An antibody Fv against a grass tyrosine phosphatase domain protein

A helical glutamate, one turn from an arginine and a tryptophan, marks the site studied here on a tyrosine-specific protein phosphatase domain-containing protein from Poaceae. Every structure and outcome described is a model's prediction rather than a laboratory finding.

The target sequence is: MGISKVTGIAATALLVSSLALRQAGVRAAATAPILATSCVAYVVTVASHTAVNVPWILGKTPSGRFPLWSSVLFGPFLMLARTYAKVKRFLRKENVYDEIAQGLYLGGWPFMAKHLPPGDPSVVDCTCELPRSSFVKVDEYVCLATWDTRAPLPSQIEFAARWACEKRAQGKPVYVHCAFGKVMEEVPVSCAQF

The starting Fv is: VH: QVQLVQSGAEVKKPGASVKVSCKASGYDFLLGNIQWVRQAPGQGLEWMGEINPYKDEPEYTENFKDRVTMTRDTSTSTVYMELSSLRSEDTAVYYCARLLFDPEKGKLYSVWGQGTLVTVSS VL: DIQMTQSPSSLSASVGDRVTITCGASENIRNRLNWYQQKPGKAPKLLIYGASNLADGVPSRFSGSGSGTDFTLTISSLQPEDFATYYCQNHYSSPKTFGQGTKVEIK

Backbone model:
Amino acid sequence: MGISKVTGIAATALLVSSLALRQAGVRAAATAPILATSCVAYVVTVASHTAVNVPWILGKTPSGRFPLWSSVLFGPFLMLARTYAKVKRFLRKENVYDEIAQGLYLGGWPFMAKHLPPGDPSVVDCTCELPRSSFVKVDEYVCLATWDTRAPLPSQIEFAARWACEKRAQGKPVYVHCAFGKVMEEVPVSCAQF
Amino acid sequence: QVQLVQSGAEVKKPGASVKVSCKASGYDFLLGNIQWVRQAPGQGLEWMGEINPYKDEPEYTENFKDRVTMTRDTSTSTVYMELSSLRSEDTAVYYCARLLFDPEKGKLYSVWGQGTLVTVSS
Amino acid sequence: DIQMTQSPSSLSASVGDRVTITCGASENIRNRLNWYQQKPGKAPKLLIYGASNLADGVPSRFSGSGSGTDFTLTISSLQPEDFATYYCQNHYSSPKTFGQGTKVEIK
Repeated sequence: MGISKVTGIAATALLVSSLALRQAGVRAAATAPILATSCVAYVVTVASHTAVNVPWILGKTPSGRFPLWSSVLFGPFLMLARTYAKVKRFLRKENVYDEIAQGLYLGGWPFMAKHLPPGDPSVVDCTCELPRSSFVKVDEYVCLATWDTRAPLPSQIEFAARWACEKRAQGKPVYVHCAFGKVMEEVPVSCAQF
Repeated sequence: QVQLVQSGAEVKKPGASVKVSCKASGYDFLLGNIQWVRQAPGQGLEWMGEINPYKDEPEYTENFKDRVTMTRDTSTSTVYMELSSLRSEDTAVYYCARLLFDPEKGKLYSVWGQGTLVTVSS
Repeated sequence: DIQMTQSPSSLSASVGDRVTITCGASENIRNRLNWYQQKPGKAPKLLIYGASNLADGVPSRFSGSGSGTDFTLTISSLQPEDFATYYCQNHYSSPKTFGQGTKVEIK
């Protein structure tokens, strides 16, 4: 199920709920947050659609941080994305990462230090909705902001590949991750270009 | 072919500021960090800080963080180091540098600017 | 901040001698240590990266070893062009501090 479809369903449910509460006589001030959340969810729906594909709208910085304006505006979505990734990791009980070549690892979002491959790896983050975890050093991290199940732009892939080659030459392992680490048709294309 | 070209020597009075430029050519400017290293006359190398041009996020040594600002201009492939509140002990040669990967040989090498002498005298 | 301590601060040697320079880190830096050579009036040049890997264009008489906190640069047979000052650099974490340097002089 694509992120655009999921957020669209959620946005519509929130819109309907807001309207129903207004019809039941609930004050506009009490229903306005629900409507605002619905509007933001529709923005995410449109931005994540394959025809639009605008991952930068979430405001994730190249260092993997979400600025205050983004944390406020997209907060419900960003928190749900983090929660869903954590729950899915627990329920599926799959390996967080796999070594696909010597020193090159592919996997899911590392939200605990044990989720990183051994050897103090350099990290390539292919997500737009998940933050850089505090145990990942800024100077060992690059972000290719990408909607889940999509490939980064060719120029982003080329940049990350060159960056990763320099890190590998220095003897550092490289960890490329998406949100869930599940092998998808598009994920192997992005990560295999190393 | 890969070059880092720095701005020319400067003479400054105590309390002034200096801004040294470092123009990169022959490689992808955004690829990796450019560090700034200074060397006082007859002394060793002192790491001042570095900037990642892609992230536009500098890191500084504690000694300099209140006085130094590192920036970059992607349109000209240039990084800048500005040091304020100059003192006589800031008299040094200032270098920009980075490590590069040679894919044909599979090895790293360093590229250094020619150095910029900054003299602080009253 | 990680402190890098080189030993000796200077040494005198003859052409053909085996020269050994040590570098100690105040904390574990894995194998993330670089060695540089600097001749008077010139910018430094990378010799060794990752404690033991020869940089591009560096003669095989140079070698590096060590990990953790203790590192060694070795010149197996000193040549006239090797008289210079040598620096180690922490490349594990910021600040990426240098050692104080070791001057290698002709005897």

Heavy and light chain residues carry the prefixes H: and L:, numbered sequentially along each chain; target residues have no prefix. Each mutant is built on and compared with the reference, the best design so far.

H:p.Asn33Pro replaces a CDR-H1 residue that only grazes Asp139. The prediction is no change in binding. Proline makes no lasting contact, and the asparagine apparently offers little to lose. The starting design remains the reference.

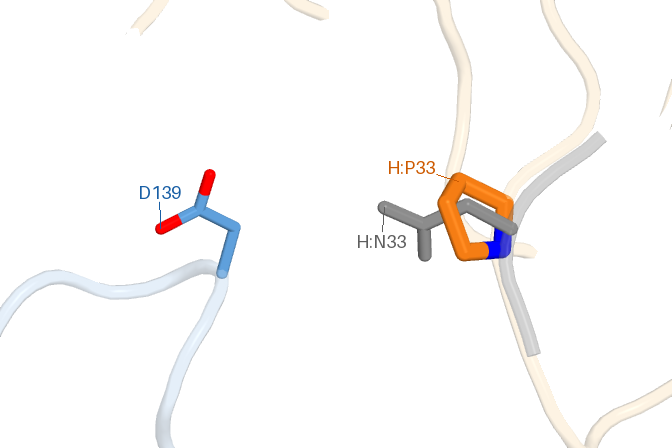
H:p.Asn33Pro beside Asp139, with the old side chain gray, the new one orange and target residues blue. In every panel, a dashed line is a polar contact in that particular model; some don't hold up in repeat predictions, and the text doesn't count them.

H:p.Glu57Ala/p.Leu99Pro/p.Gly106Asn alters a CDR-H2 glutamate that hydrogen-bonds to Ser63 and pairs with Arg65, a leucine brushing Glu166, and a glycine without steady contact. Incorporating these substitutions is predicted to reduce affinity. The mutant cannot be placed reliably and is dropped. Losing the salt bridge may matter, but so may reshaping CDR-H3.

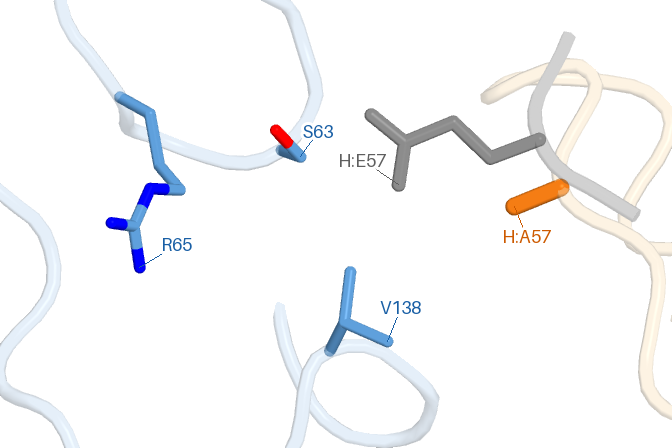
H:p.Glu57Ala with Ser63, Arg65 and Val138.

L:p.Lys96Tyr removes the CDR-L3 salt bridge to Asp139. One would expect this variant to bind more weakly than the reference. Its position on the target is uncertain; a bulky, neutral ring may suit this acidic loop poorly. The lysine stays.

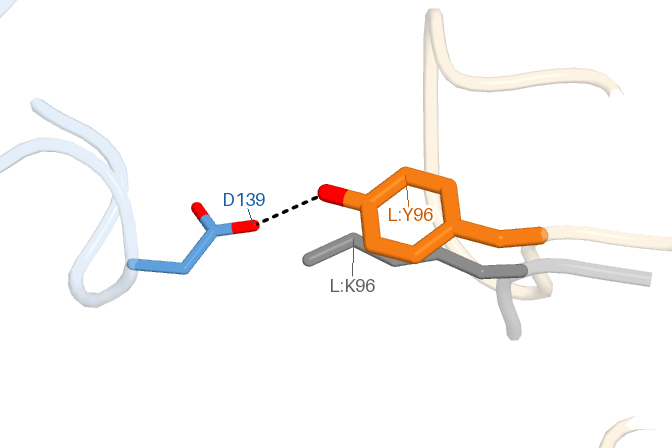
L:p.Lys96Tyr with Asp139.

H:p.Leu100Arg/p.Phe101His/L:p.Arg32Gln changes a leucine skimming Glu166, a phenylalanine lying against Cys165, Glu166 and Ala169, and an arginine that bonds to the Gln170 backbone and adjoins Lys172. Predicted association seems to deteriorate sharply. No dependable complex emerges, so the cause is unresolved, though a more polar CDR-H3 might cover the helix less well. None is kept.

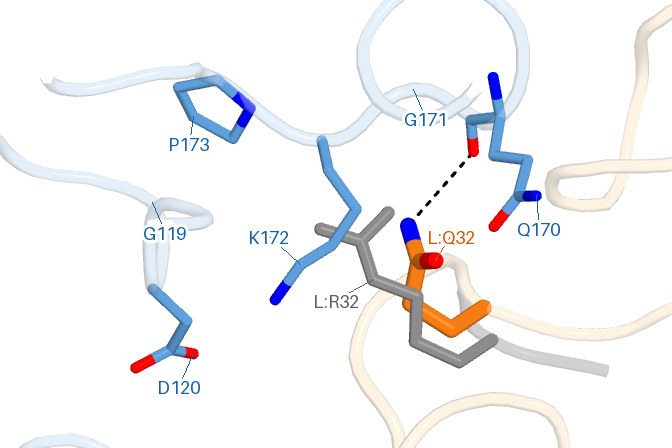
L:p.Arg32Gln among Gly119, Asp120, Gln170 and Lys172.

H:p.Phe101Leu alone alters that ring over Cys165, Glu166 and Ala169. The substitution boosts predicted affinity. Leucine retains Cys165 and Glu166, while H:Leu30 now meets Phe159. A smaller hydrophobic group perhaps lets the heavy chain settle better along the helix. This mutant becomes the reference.

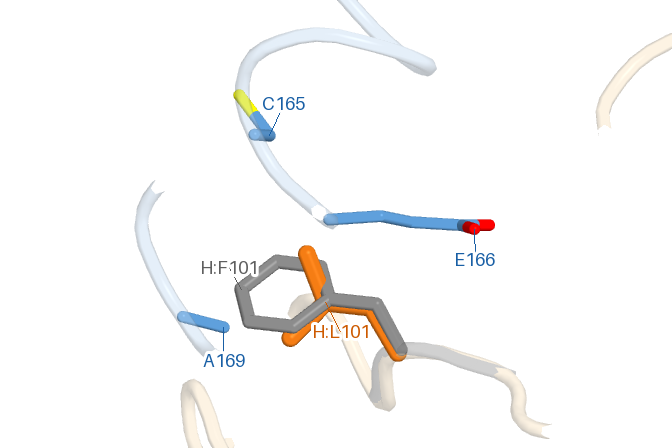
H:p.Phe101Leu with Cys165, Glu166 and Ala169.

H:p.Lys55Ala shortens a CDR-H2 residue that touches Pro62, Ser63, Val138 and Tyr141, bonding to the backbone of the last two. The prediction is a better binder. Alanine touches only Ser63, but H:Asn52 takes up the Val138 backbone and L:Tyr92 reaches Asp120, while L:Arg32 releases Gln170. Burying a long, charged side chain may have cost more than its bonds returned. The alanine is carried forward.

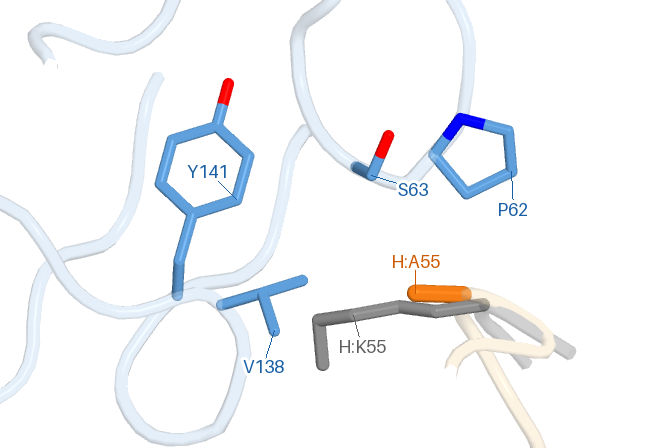
H:p.Lys55Ala with Pro62, Ser63, Val138 and Tyr141.

H:p.Leu31Ala trims the CDR-H1 leucine nestled among Phe159, Arg162, Trp163 and Glu166. Incorporating it should reduce affinity, according to the model. Alanine scarcely reaches the helix, probably leaving the aromatic patch uncovered, and a new salt bridge from H:Asp28 to Arg162 does not compensate. Leucine is retained.

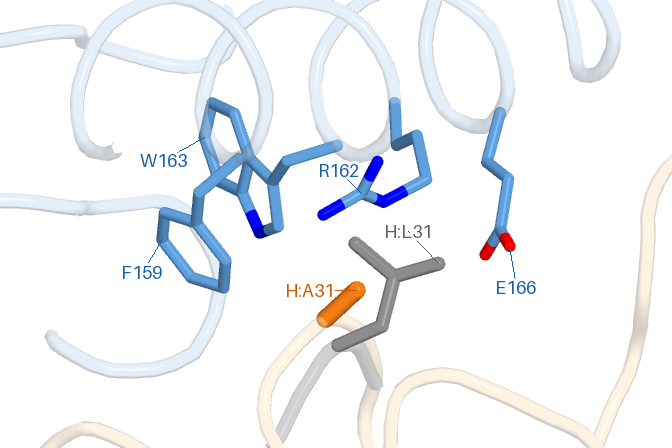
H:p.Leu31Ala with Phe159, Arg162, Trp163 and Glu166.

H:p.Leu31His/p.Leu108Tyr/L:p.Arg32Thr replaces the same leucine, another resting on Ala169 and Gln170, and the arginine beside Lys172, now bonded to the Gly119 backbone. One would expect weaker binding than with the reference. Histidine hydrogen-bonds to Glu166 and the Trp163 backbone, tyrosine bonds to the Glu166 backbone, and threonine touches Gly171. However, H:Leu30 and H:Leu101 lose their helix contacts, suggesting that the added polar bonds do not repay the lost hydrophobic packing. The set is discarded.

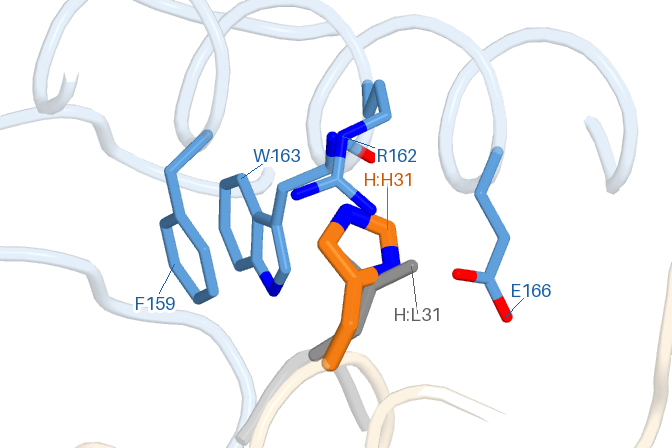
H:p.Leu31His with Phe159, Arg162, Trp163 and Glu166.

H:p.Ser110Ala concerns a CDR-H3 residue with no stable target contact. Modelled association seems to hold. Alanine is likewise out of reach. The salt bridges from L:Arg30 to Asp120 and L:Lys96 to Asp139 lapse as other polar contacts form, so neither appears indispensable. The reference stands.

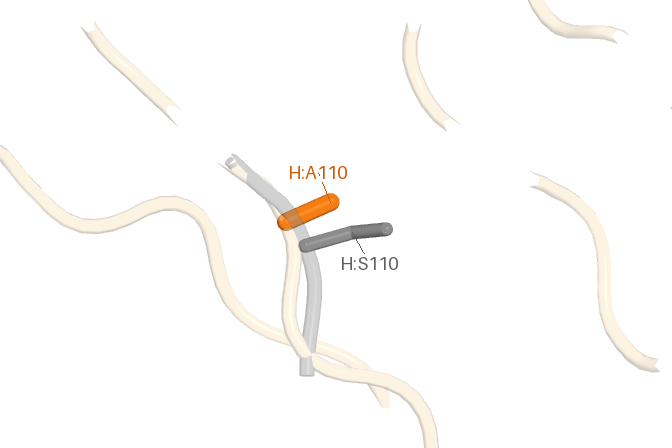
H:p.Ser110Ala, with no target residue close enough to draw.

H:p.Leu99Asp/p.Leu101Phe/p.Lys105Arg changes a leucine at the fringe of Glu166, the leucine on Cys165 and Glu166, and a lysine clear of the target. The combination compromises predicted affinity and is not adopted. Phenylalanine contacts Glu166, Ala169 and Phe194 but not Cys165; aspartate sits marginally against Glu166, and arginine stays clear. The result fits the earlier preference for leucine, although acid beside acid could also contribute.

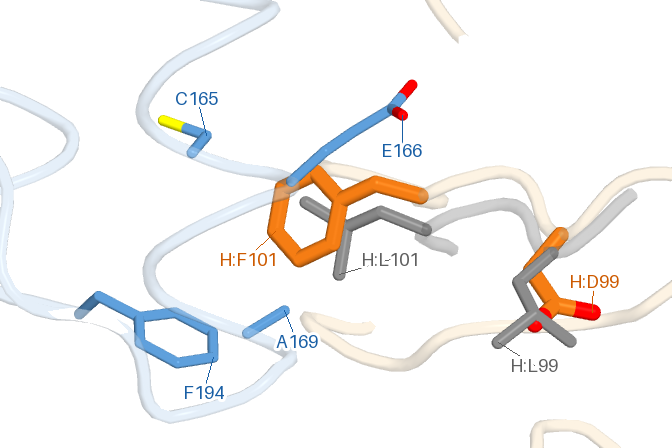
H:p.Leu101Phe and H:p.Leu99Asp with Cys165, Glu166, Ala169 and Phe194.

H:p.Leu100Pro replaces a side chain that just brushes Glu166. No change in binding is predicted. Proline is equally peripheral, and the loop apparently tolerates its rigidity. H:Asn33 and H:Asn52 gain backbone bonds to Asp139 and Tyr141, while the same light chain salt bridges lapse. The reference is unchanged.

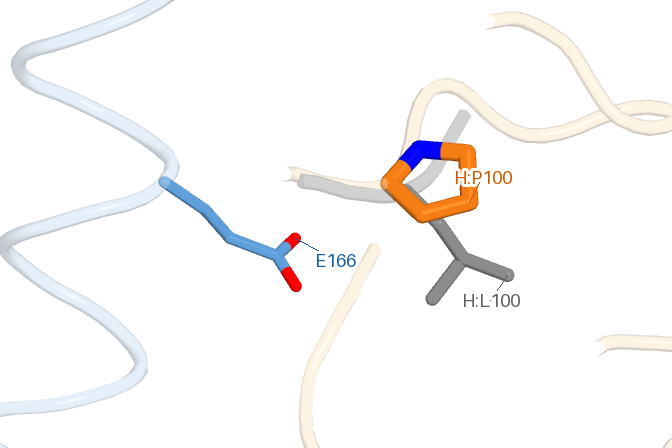
H:p.Leu100Pro with Glu166.

L:p.His91Glu alters a CDR-L3 residue in faint contact with Gln170. Incorporating it is not expected to alter affinity. Glutamate finds no steady partner, which probably explains the indifference, although L:Arg32 regains the Gln170 backbone. Histidine remains.

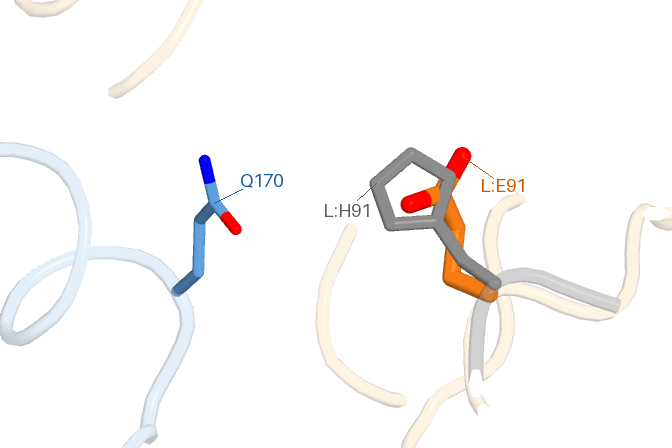
L:p.His91Glu with Gln170.

H:p.Ala55Tyr/p.Leu100Gly/p.Leu101Phe changes the alanine against Ser63, the leucine bordering Glu166, and the leucine on Cys165 and Glu166. One would expect this variant to bind far more weakly than the reference. Tyrosine makes extensive contact, bonding to the backbones of Pro62, Tyr141 and Val142, but H:Asn52 loses Val138 and H:Glu57 loses Ser63. Glycine makes no steady contact, and phenylalanine again misses Cys165. Crowding in CDR-H2 is plausible, though inseparable from the CDR-H3 changes. All are rejected.

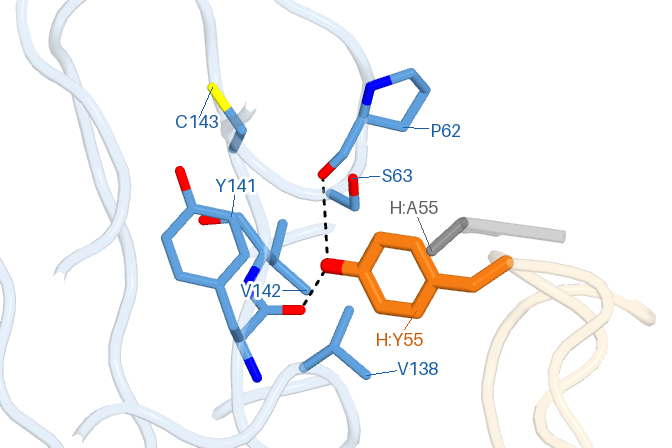
H:p.Ala55Tyr with Pro62, Ser63, Val138, Tyr141 and Val142.

H:p.Ala55Ser adds a hydroxyl to the alanine touching Ser63. Computed association seems to hold. Serine contacts Pro62 as well as Ser63, and its tolerance suggests that small size matters more here than polarity. Alanine stays in the reference.

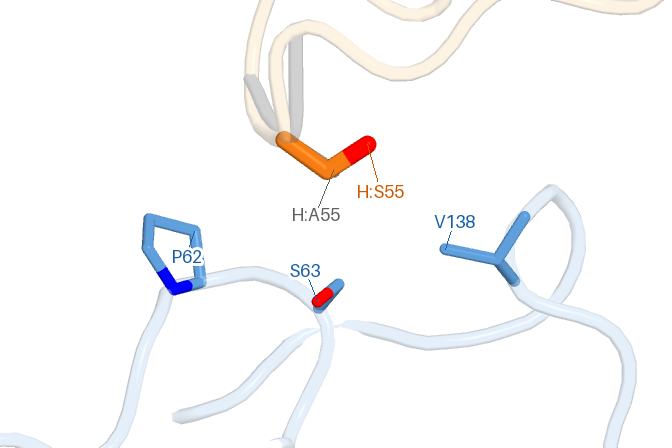
H:p.Ala55Ser with Pro62, Ser63 and Val138.

H:p.Leu101Arg puts a charge in place of the leucine covering Cys165 and Glu166. The substitution compromises predicted affinity and is set aside. Arginine lies along Cys165, Glu166 and Ala169 without forming a salt bridge. Since phenylalanine also fares worse than leucine, this spot seems to prefer a compact, nonpolar group.

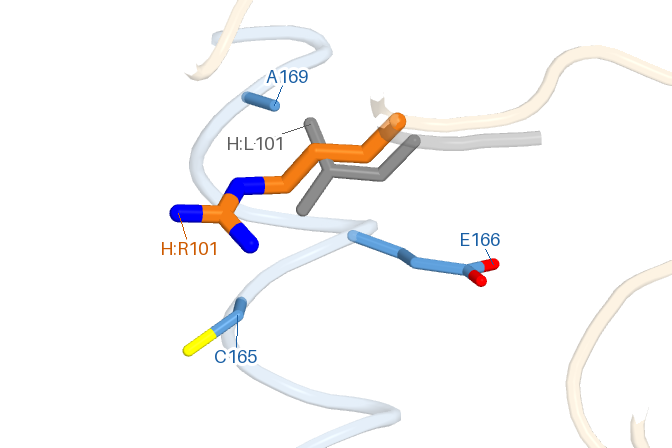
H:p.Leu101Arg with Cys165, Glu166 and Ala169.

H:p.Leu100Pro/p.Ser110Ala/L:p.Arg30Glu combines the leucine at the edge of Glu166, the noncontacting serine, and the CDR-L1 arginine paired with Asp120. The prediction is a better binder, which becomes the reference. Proline and alanine remain peripheral, and glutamate only grazes Gly119. H:Asn33 and H:Glu50 engage Asp139, while L:Lys96 pairs with Glu140 instead. Both heavy chain substitutions are neutral alone, pointing to the glutamate or to a joint effect, but the contacts offer no clear explanation.

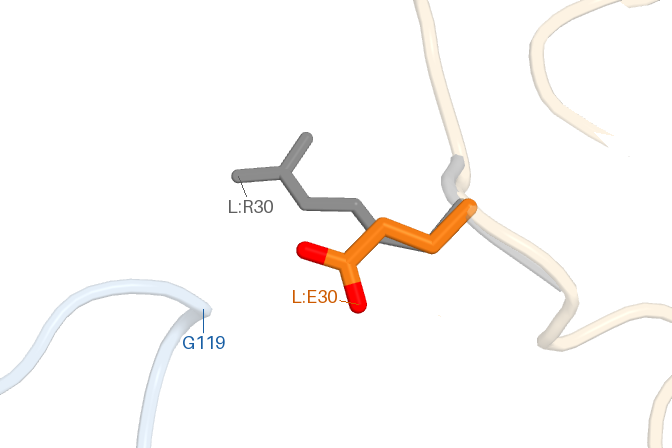
L:p.Arg30Glu near Gly119, with the old binder laid onto the new pose.

H:p.Pro58Ala changes a CDR-H2 proline lacking any steady contact. Incorporating it is predicted to leave affinity unaltered. Alanine only skims Val138, probably too lightly to matter, and proline is kept.

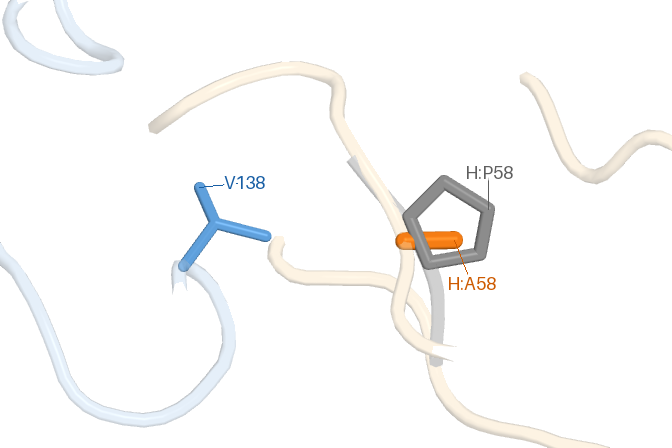
H:p.Pro58Ala with Val138.

The best design overall is therefore H:p.Lys55Ala/p.Leu100Pro/p.Phe101Leu/p.Ser110Ala/L:p.Arg30Glu. It is predicted to bind far better than the starting Fv, with a confidently modelled interface.

Its sequence is: VH: QVQLVQSGAEVKKPGASVKVSCKASGYDFLLGNIQWVRQAPGQGLEWMGEINPYADEPEYTENFKDRVTMTRDTSTSTVYMELSSLRSEDTAVYYCARLPLDPEKGKLYAVWGQGTLVTVSS VL: DIQMTQSPSSLSASVGDRVTITCGASENIENRLNWYQQKPGKAPKLLIYGASNLADGVPSRFSGSGSGTDFTLTISSLQPEDFATYYCQNHYSSPKTFGQGTKVEIK

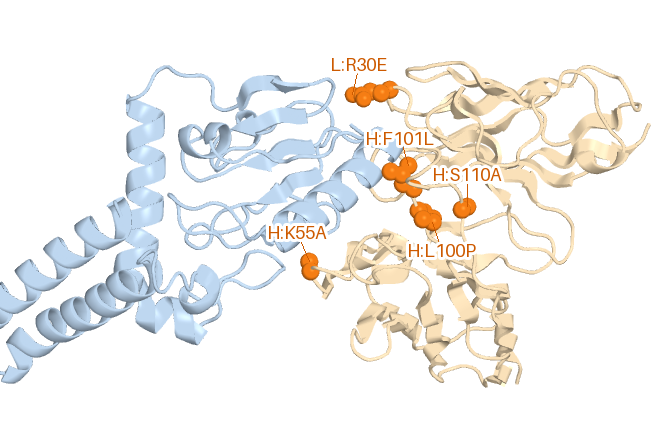
The final complex, with the target pale blue, the binder pale orange and side chains differing from the start as orange spheres.

The predictions favor aliphatic cover along the target helix: H:Leu31 against Phe159, Arg162 and Trp163, and H:Leu101 against Cys165, Glu166 and Ala169. H:Leu30, H:Leu108 and the salt bridge from H:Arg98 to Glu166 accompany them, though none is tested alone. Beside Ser63, they favor alanine or serine at H:55, which seems to leave room for H:Asn52 to bond to the target backbone and H:Glu57 to engage Ser63, Arg65 and Arg132. H:Tyr54, never varied, spans Pro62, Cys143 and Phe159. Near Asp139 and Glu140, lysine is preferred to tyrosine at L:96, although its partner can shift.

The same predictions argue against shrinking H:Leu31 to alanine, placing phenylalanine or arginine at H:101, or filling H:55 with a large side chain. They also caution against adding hydrogen bonds at the expense of neighboring contacts, since several mutants gain such bonds and are still predicted to bind less well.